# Tuning a minibinder against a Bellilinea protein

The target was a cyclic nucleotide-binding domain-containing protein from Bellilinea.

Target sequence: MSTAEFRNFSIFEGLSPAKIEWLASQFEQQWLPANHTIFRQGDSADYLYLLATGKVIIRYKPYDGPPLTVATIQPGEIFGWSAVLGRHIYTSAAVTLEPSRLYRILGSRLQTVCDECPETGAMLYQRLARVAGEQKKTFAYRERVVAGTDFQYG

Starting minibinder: LADFVNELPQAIRNGGKPPTFDEDYVLDEDDPMDRESLLKYLRRYRRQILALMKKEGFSAEQRALAKKVMIAAFKKYVKKRLGEDVTDEDLEN

Co-folded model of the target and the binder:
Amino acid sequence: MSTAEFRNFSIFEGLSPAKIEWLASQFEQQWLPANHTIFRQGDSADYLYLLATGKVIIRYKPYDGPPLTVATIQPGEIFGWSAVLGRHIYTSAAVTLEPSRLYRILGSRLQTVCDECPETGAMLYQRLARVAGEQKKTFAYRERVVAGTDFQYG
Amino acid sequence: LADFVNELPQAIRNGGKPPTFDEDYVLDEDDPMDRESLLKYLRRYRRQILALMKKEGFSAEQRALAKKVMIAAFKKYVKKRLGEDVTDEDLEN
Repeated sequence: MSTAEFRNFSIFEGLSPAKIEWLASQFEQQWLPANHTIFRQGDSADYLYLLATGKVIIRYKPYDGPPLTVATIQPGEIFGWSAVLGRHIYTSAAVTLEPSRLYRILGSRLQTVCDECPETGAMLYQRLARVAGEQKKTFAYRERVVAGTDFQYG
Repeated sequence: LADFVNELPQAIRNGGKPPTFDEDYVLDEDDPMDRESLLKYLRRYRRQILALMKKEGFSAEQRALAKKVMIAAFKKYVKKRLGEDVTDEDLEN
């Protein structure tokens, strides 16, 4: 929809206005109420998401424990990267905390788009891998801190 | 239903015929299974979407169209999920 809004996402930084306009046309926009489940842990990971307004939490349910909030997604951030990286299964749930507007793209569509423009595609995948690595690191750290706290109490 | 409702404001902004909810949409496992909880959930859903549309500059006419389309879709959804007919009044506050 809005190409100006797309410039605010850091993964598109440095792209020409024409490339941003083309990329923006590939995304669908969604309008969600609060407390809406966007995807569940274990679901087939079909979509990558960009949060435009609102707030989204990432929840992880350990096998034998209560769900844990492992990340809070702010406007301008991405989530659901399993759709484009890894095994195409969401490893956590995503739920809106407040009414939210977001963009989404099928991972297969993003791959096609990136294949059509290999230089831009390589750059986008590198940026996505960096974000995914940072989120995995934060997730692993928070899980370890919670588990360490549980061991200390139990 | 969620995919239909969540994309409705963009379809209205683009113009043309408003989309119609097709009964082949997949049911959302998280939606309530009892009548009263489902109606409360759908009313809240509608109100929050309309409030977002107002915040984002949709006209009164566009929001009225969205409301009408959502109510029609919600009636079909309640019928599919619970086997029950509901009225427009059941879905309006």

Every structure and binding outcome described here came from computation, and none was measured.

## The binder's loop and first helix

When E29G was introduced into the binder, predicted binding stayed about the same. The replacement removed a negative charge from a loop, but neither the starting design nor the mutant could be placed reliably on the target. The starting design remained the parent, the best design so far and the basis for the next mutant.

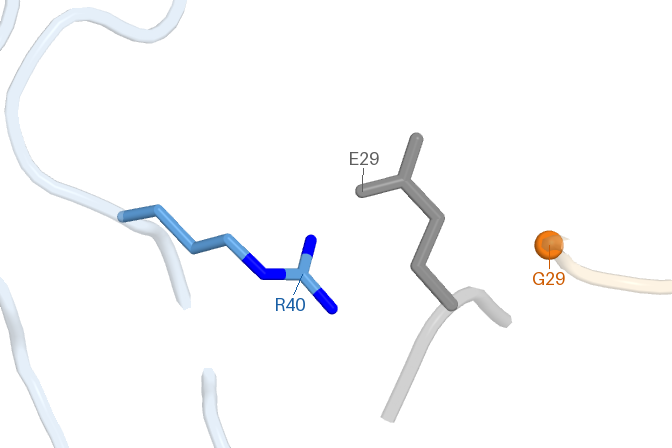
E29G with target R40, showing the old side chain in gray, the new residue in orange and the target in blue. Each close-up shows one of several predicted models, with close polar atoms joined by dashes; a bond that most other predictions lack is treated as absent in the text.

In this binder, N6F boosted predicted binding, and a defined complex appeared. From helix 1, the new phenylalanine lay against target Q30, L32 and H36, while its backbone hydrogen-bonded to that of target W31. The flat, nonpolar ring probably covered this patch better than the small, polar asparagine could. This mutant became the parent.

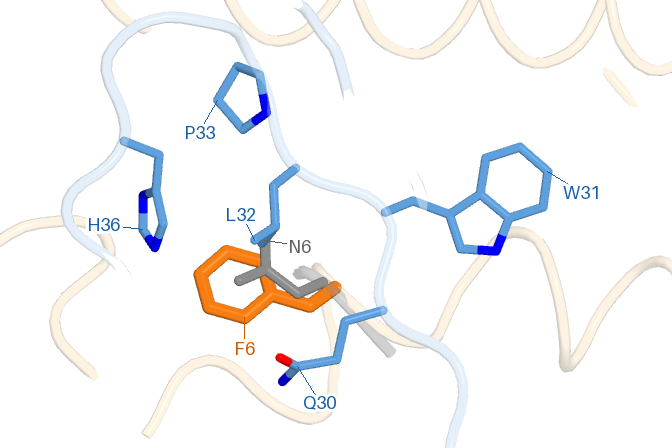
N6F with target Q30, W31, L32, P33 and H36.

For E7M/L52F, the prediction was strongly unfavorable, and the binder no longer docked convincingly. In the parent, E7 on helix 1 sat near the like-charged target E28, while L52 on helix 2 nestled against target W31, P99 and S100. Relieving repulsion should be harmless, so crowding by the larger F52 was a plausible cause, but neither replacement was tried alone.

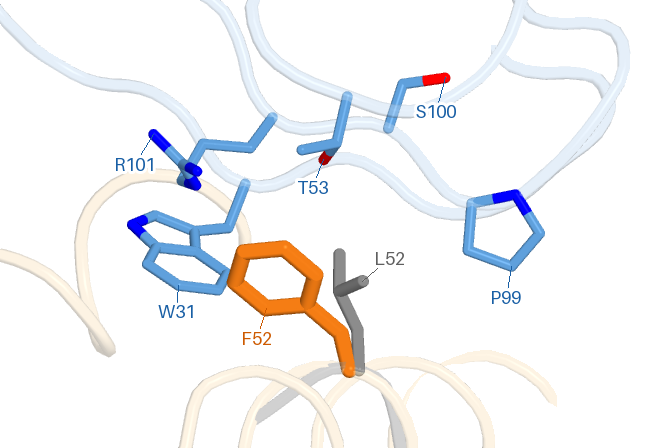
L52F laid onto the parent's pose, with target W31, T53, P99, S100 and R101.

With P9V introduced, modelled binding weakened sharply. The parent's P9, in helix 1, had rested on target W31, whereas the mutant had no dependable placement. Valine is also nonpolar, so hydrophobicity alone seemed insufficient to stand in for proline in this parent.

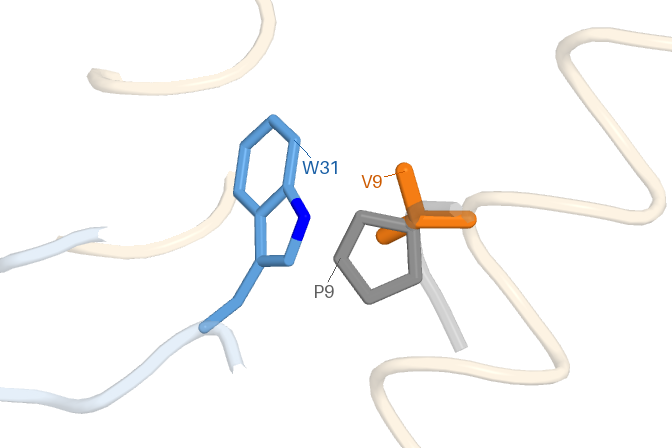
P9V with target W31.

F6I greatly reduced predicted binding. The phenylalanine's contacts with target Q30, L32 and H36 gave way to an uncertain pose. Isoleucine branches close to the backbone and has no flat face, which may have made it a poor match for that surface.

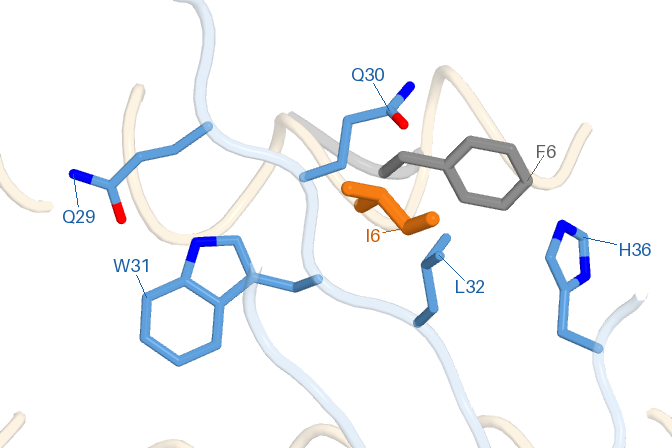
F6I overlaid on the parent's pose, with target Q29, Q30, W31, L32 and H36.

The computed verdict on F6W was strongly unfavorable. Tryptophan kept position 6 aromatic, yet no clear binding mode survived. Its larger double ring may not have fitted where phenylalanine did while preserving the backbone hydrogen bond to target W31.

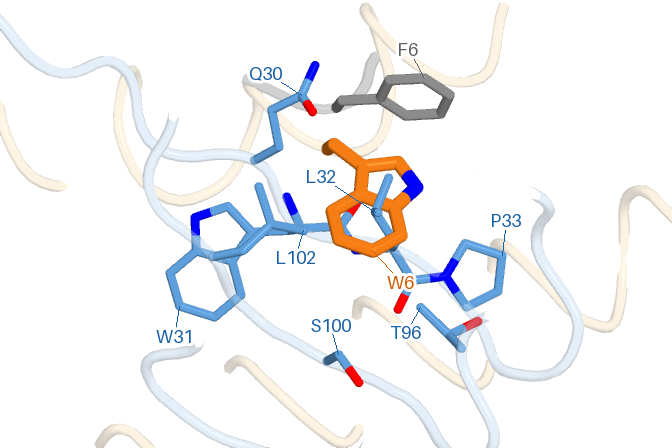
F6W laid onto the parent's pose, with target residues including Q30, W31, L32 and P33.

When F6L was introduced, predicted binding weakened, though less than with isoleucine or tryptophan. Leucine branches at the same carbon as phenylalanine and perhaps mimicked it a little better against target L32 and H36. Even so, the mutant lacked a trustworthy pose, and the parent kept F6.

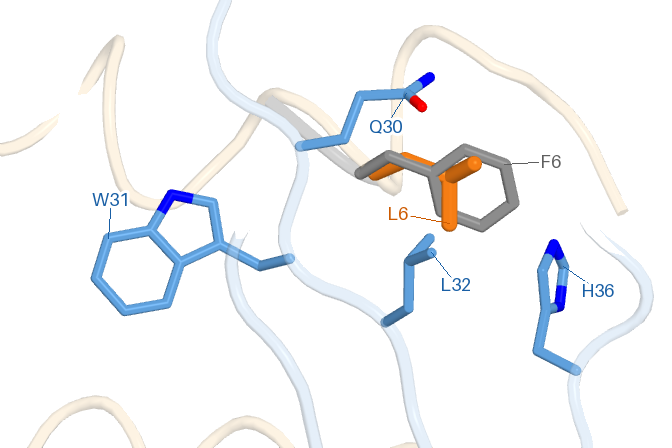
F6L with target Q30, W31, L32 and H36.

In the same parent, P9A cut modelled binding severely and left the docking unresolved. Alanine normally suits a helix better than proline, but it offered less surface for target W31. Since the larger valine had also failed, proline's ring shape or backbone constraint may have mattered in this background.

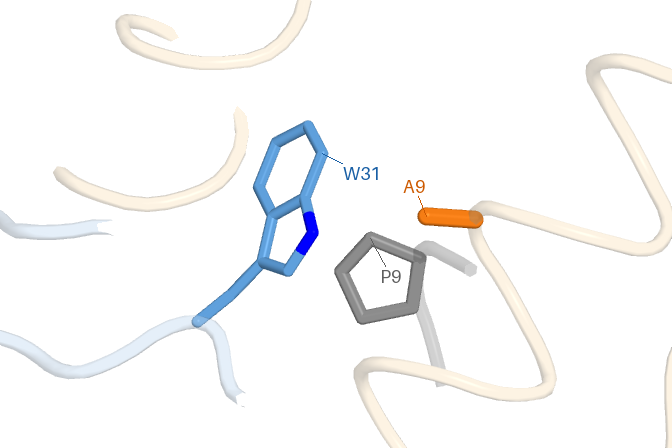
P9A with target W31.

## The second and third helices

L65A was predicted to be highly unfavorable. L65, in the binder's helix 3, had no consistent contact with the target, so the interface did not explain why the mutant lost its defined pose. Trimming the leucine may have disturbed the binder's own packing.

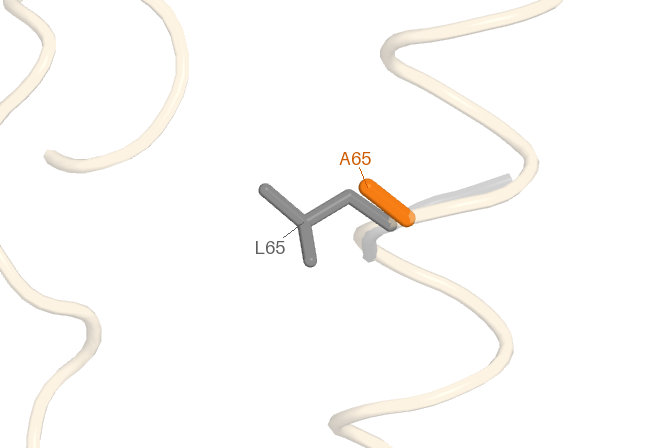
L65A overlaid on the parent's pose, with no target residue near enough to draw.

Once Y45A/E56R was introduced, expected binding fell steeply, and no reliable complex emerged. On the parent's helix 2, Y45 had leaned on target P33, while E56 touched target W31, hydrogen-bonded to T53 and formed a salt bridge with R101. Alanine removed a ring well suited to stacking on proline, and arginine put a positive charge where it could repel R101. Either change, or both, could have caused the loss.

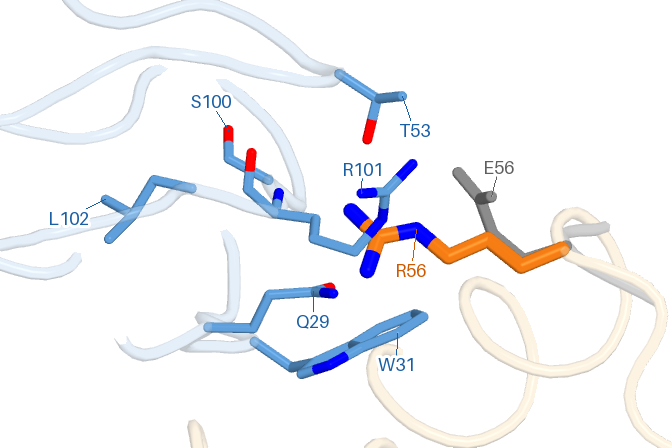
E56R laid onto the parent's pose, with target residues including W31, T53 and R101.

Q48D, also in helix 2, improved predicted binding. Like the glutamine before it, the aspartate sat against target P33 and P99 and hydrogen-bonded to the backbone of A34. The unchanged contacts did not explain the gain, although a shorter side chain might give up less freedom in making that bond. The design carrying N6F/Q48D became the parent.

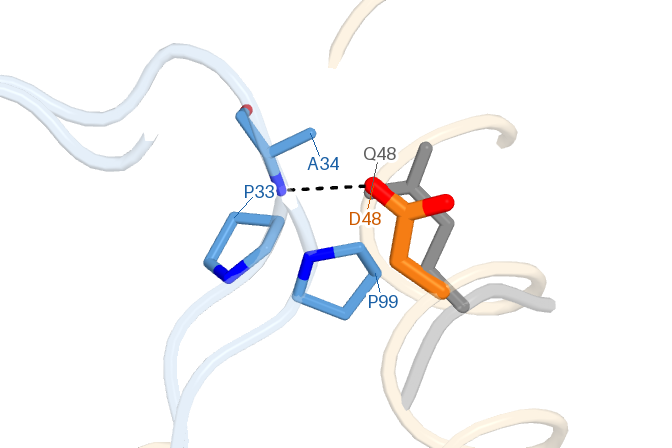
Q48D with target P33, A34 and P99.

## Along the target's strands and loops

For F6S/P9V, the prediction was favorable. S6 gave up the ring's contacts with target L32 and H36, but still touched Q30 and hydrogen-bonded to the backbone of W31. V9 rested on target W31, as proline had.

Neighboring contacts changed too. Binder D3 gained a hydrogen bond to target Q30, binder Q10 switched its hydrogen bond from target Q29 to W31, and binder R13 settled against W31. Binder E7 also lost its close approach to the negative target E28.

P9V alone had been very damaging in the earlier parent, so its effect apparently depended on its surroundings. Perhaps the small serine let helix 1 settle in a way that accommodated valine, though D48 was now present too. Neither replacement could be credited separately, and both passed into the new parent.

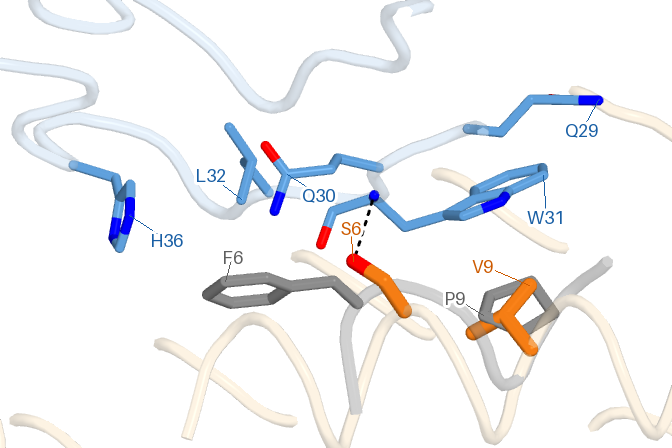
F6S/P9V with target Q29, Q30, W31, L32 and H36.

With K55Q introduced, modelled binding was essentially unchanged. Lysine and glutamine at this helix 2 position both merely grazed target T53, suggesting that the positive charge contributed little. The parent kept K55.

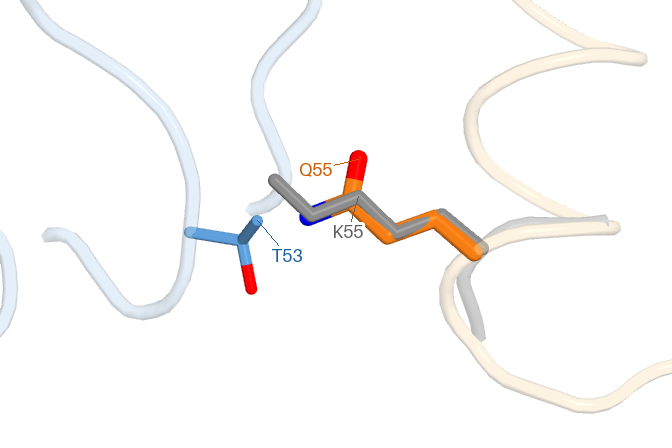
K55Q with target T53.

In this binder, S6H greatly reduced predicted binding. Where serine had engaged target Q30 and the W31 backbone, histidine lay against Q29 and bonded to its backbone instead. Binder D3 lost its hydrogen bond to target Q30, and binder Q10 lost both its packing against target Q29 and its bond to W31. A new hydrogen bond from binder Y41 to target H36 did not compensate. The bulkier side chain probably displaced helix 1, and S6 was retained.

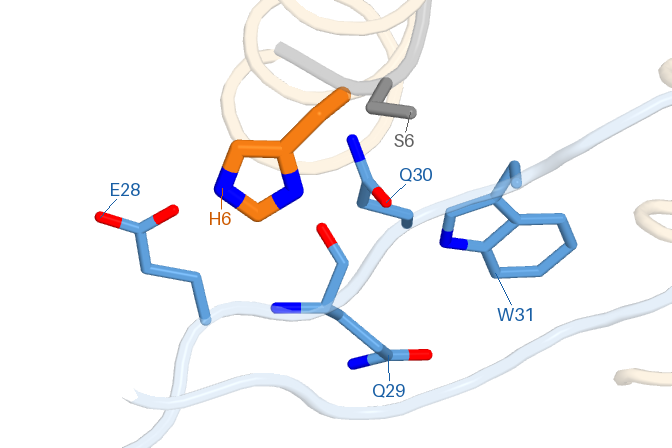
S6H with target E28, Q29, Q30 and W31.

The computed effect of V9M/D48I was strongly unfavorable, leaving no credible docked structure. Methionine put a longer, more flexible chain where valine had met target W31. Isoleucine's side chain could not reproduce the hydrogen bond to the target A34 backbone that both glutamine and aspartate had made. Either was a plausible liability, and their effects could not be separated.

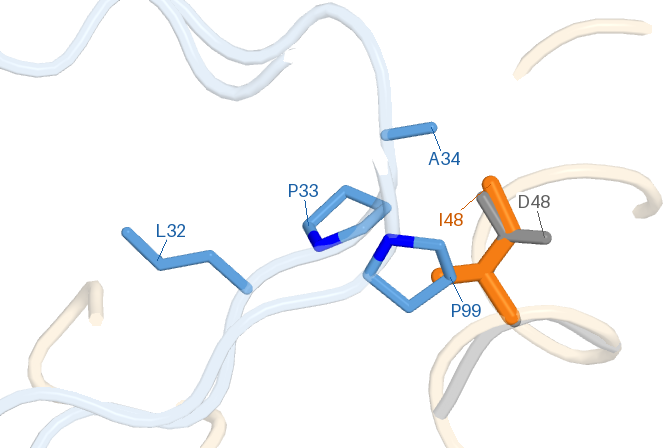
D48I overlaid on the parent's pose, with target L32, P33, A34 and P99.

## The whole interface

The best design overall carried N6S/P9V/Q48D relative to the start. It was predicted to bind far better than the starting design, and its interface was modelled with confidence.

Final sequence: LADFVSELVQAIRNGGKPPTFDEDYVLDEDDPMDRESLLKYLRRYRRDILALMKKEGFSAEQRALAKKVMIAAFKKYVKKRLGEDVTDEDLEN

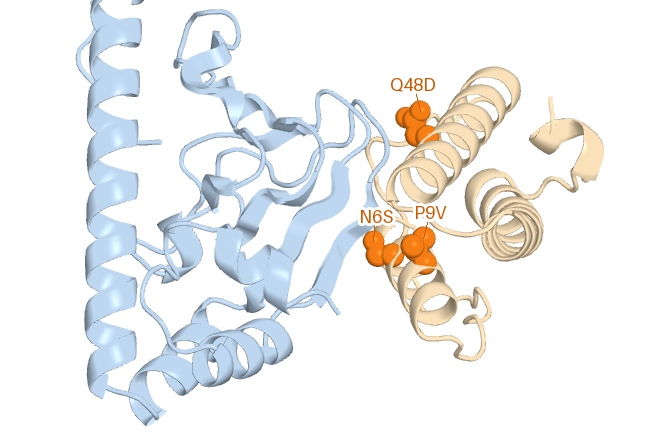
The final complex, with the target in pale blue, the binder in pale orange and side chains that differ from the start as orange spheres.

The predictions favored a binder built around target W31. Binder V9, I49, L52 and F58 supplied nonpolar surface against it, R13 and E56 added packing, and Q10 added a hydrogen bond. Beside that cluster, the aromatic binder Y45 covered target P33.

Acidic side chains made many of the surrounding polar contacts. Binder D3, D30 and E56 formed salt bridges with target R104, R40 and R101, respectively, although none was tested alone. At binder position 48, the predictions preferred aspartate to glutamine for reaching the target A34 backbone.

On helix 1, the favored combination was a small, polar S6 with a compact, nonpolar V9. Phenylalanine had served at position 6 alongside P9, so these positions are best chosen together. The predictions argued against histidine in place of S6 and against trimming L65, despite its lack of steady target contact. More tentatively, because the evidence came from paired replacements, they discouraged enlarging V9 or L52, removing the Y45 ring, making position 48 nonpolar and reversing the charge at position 56.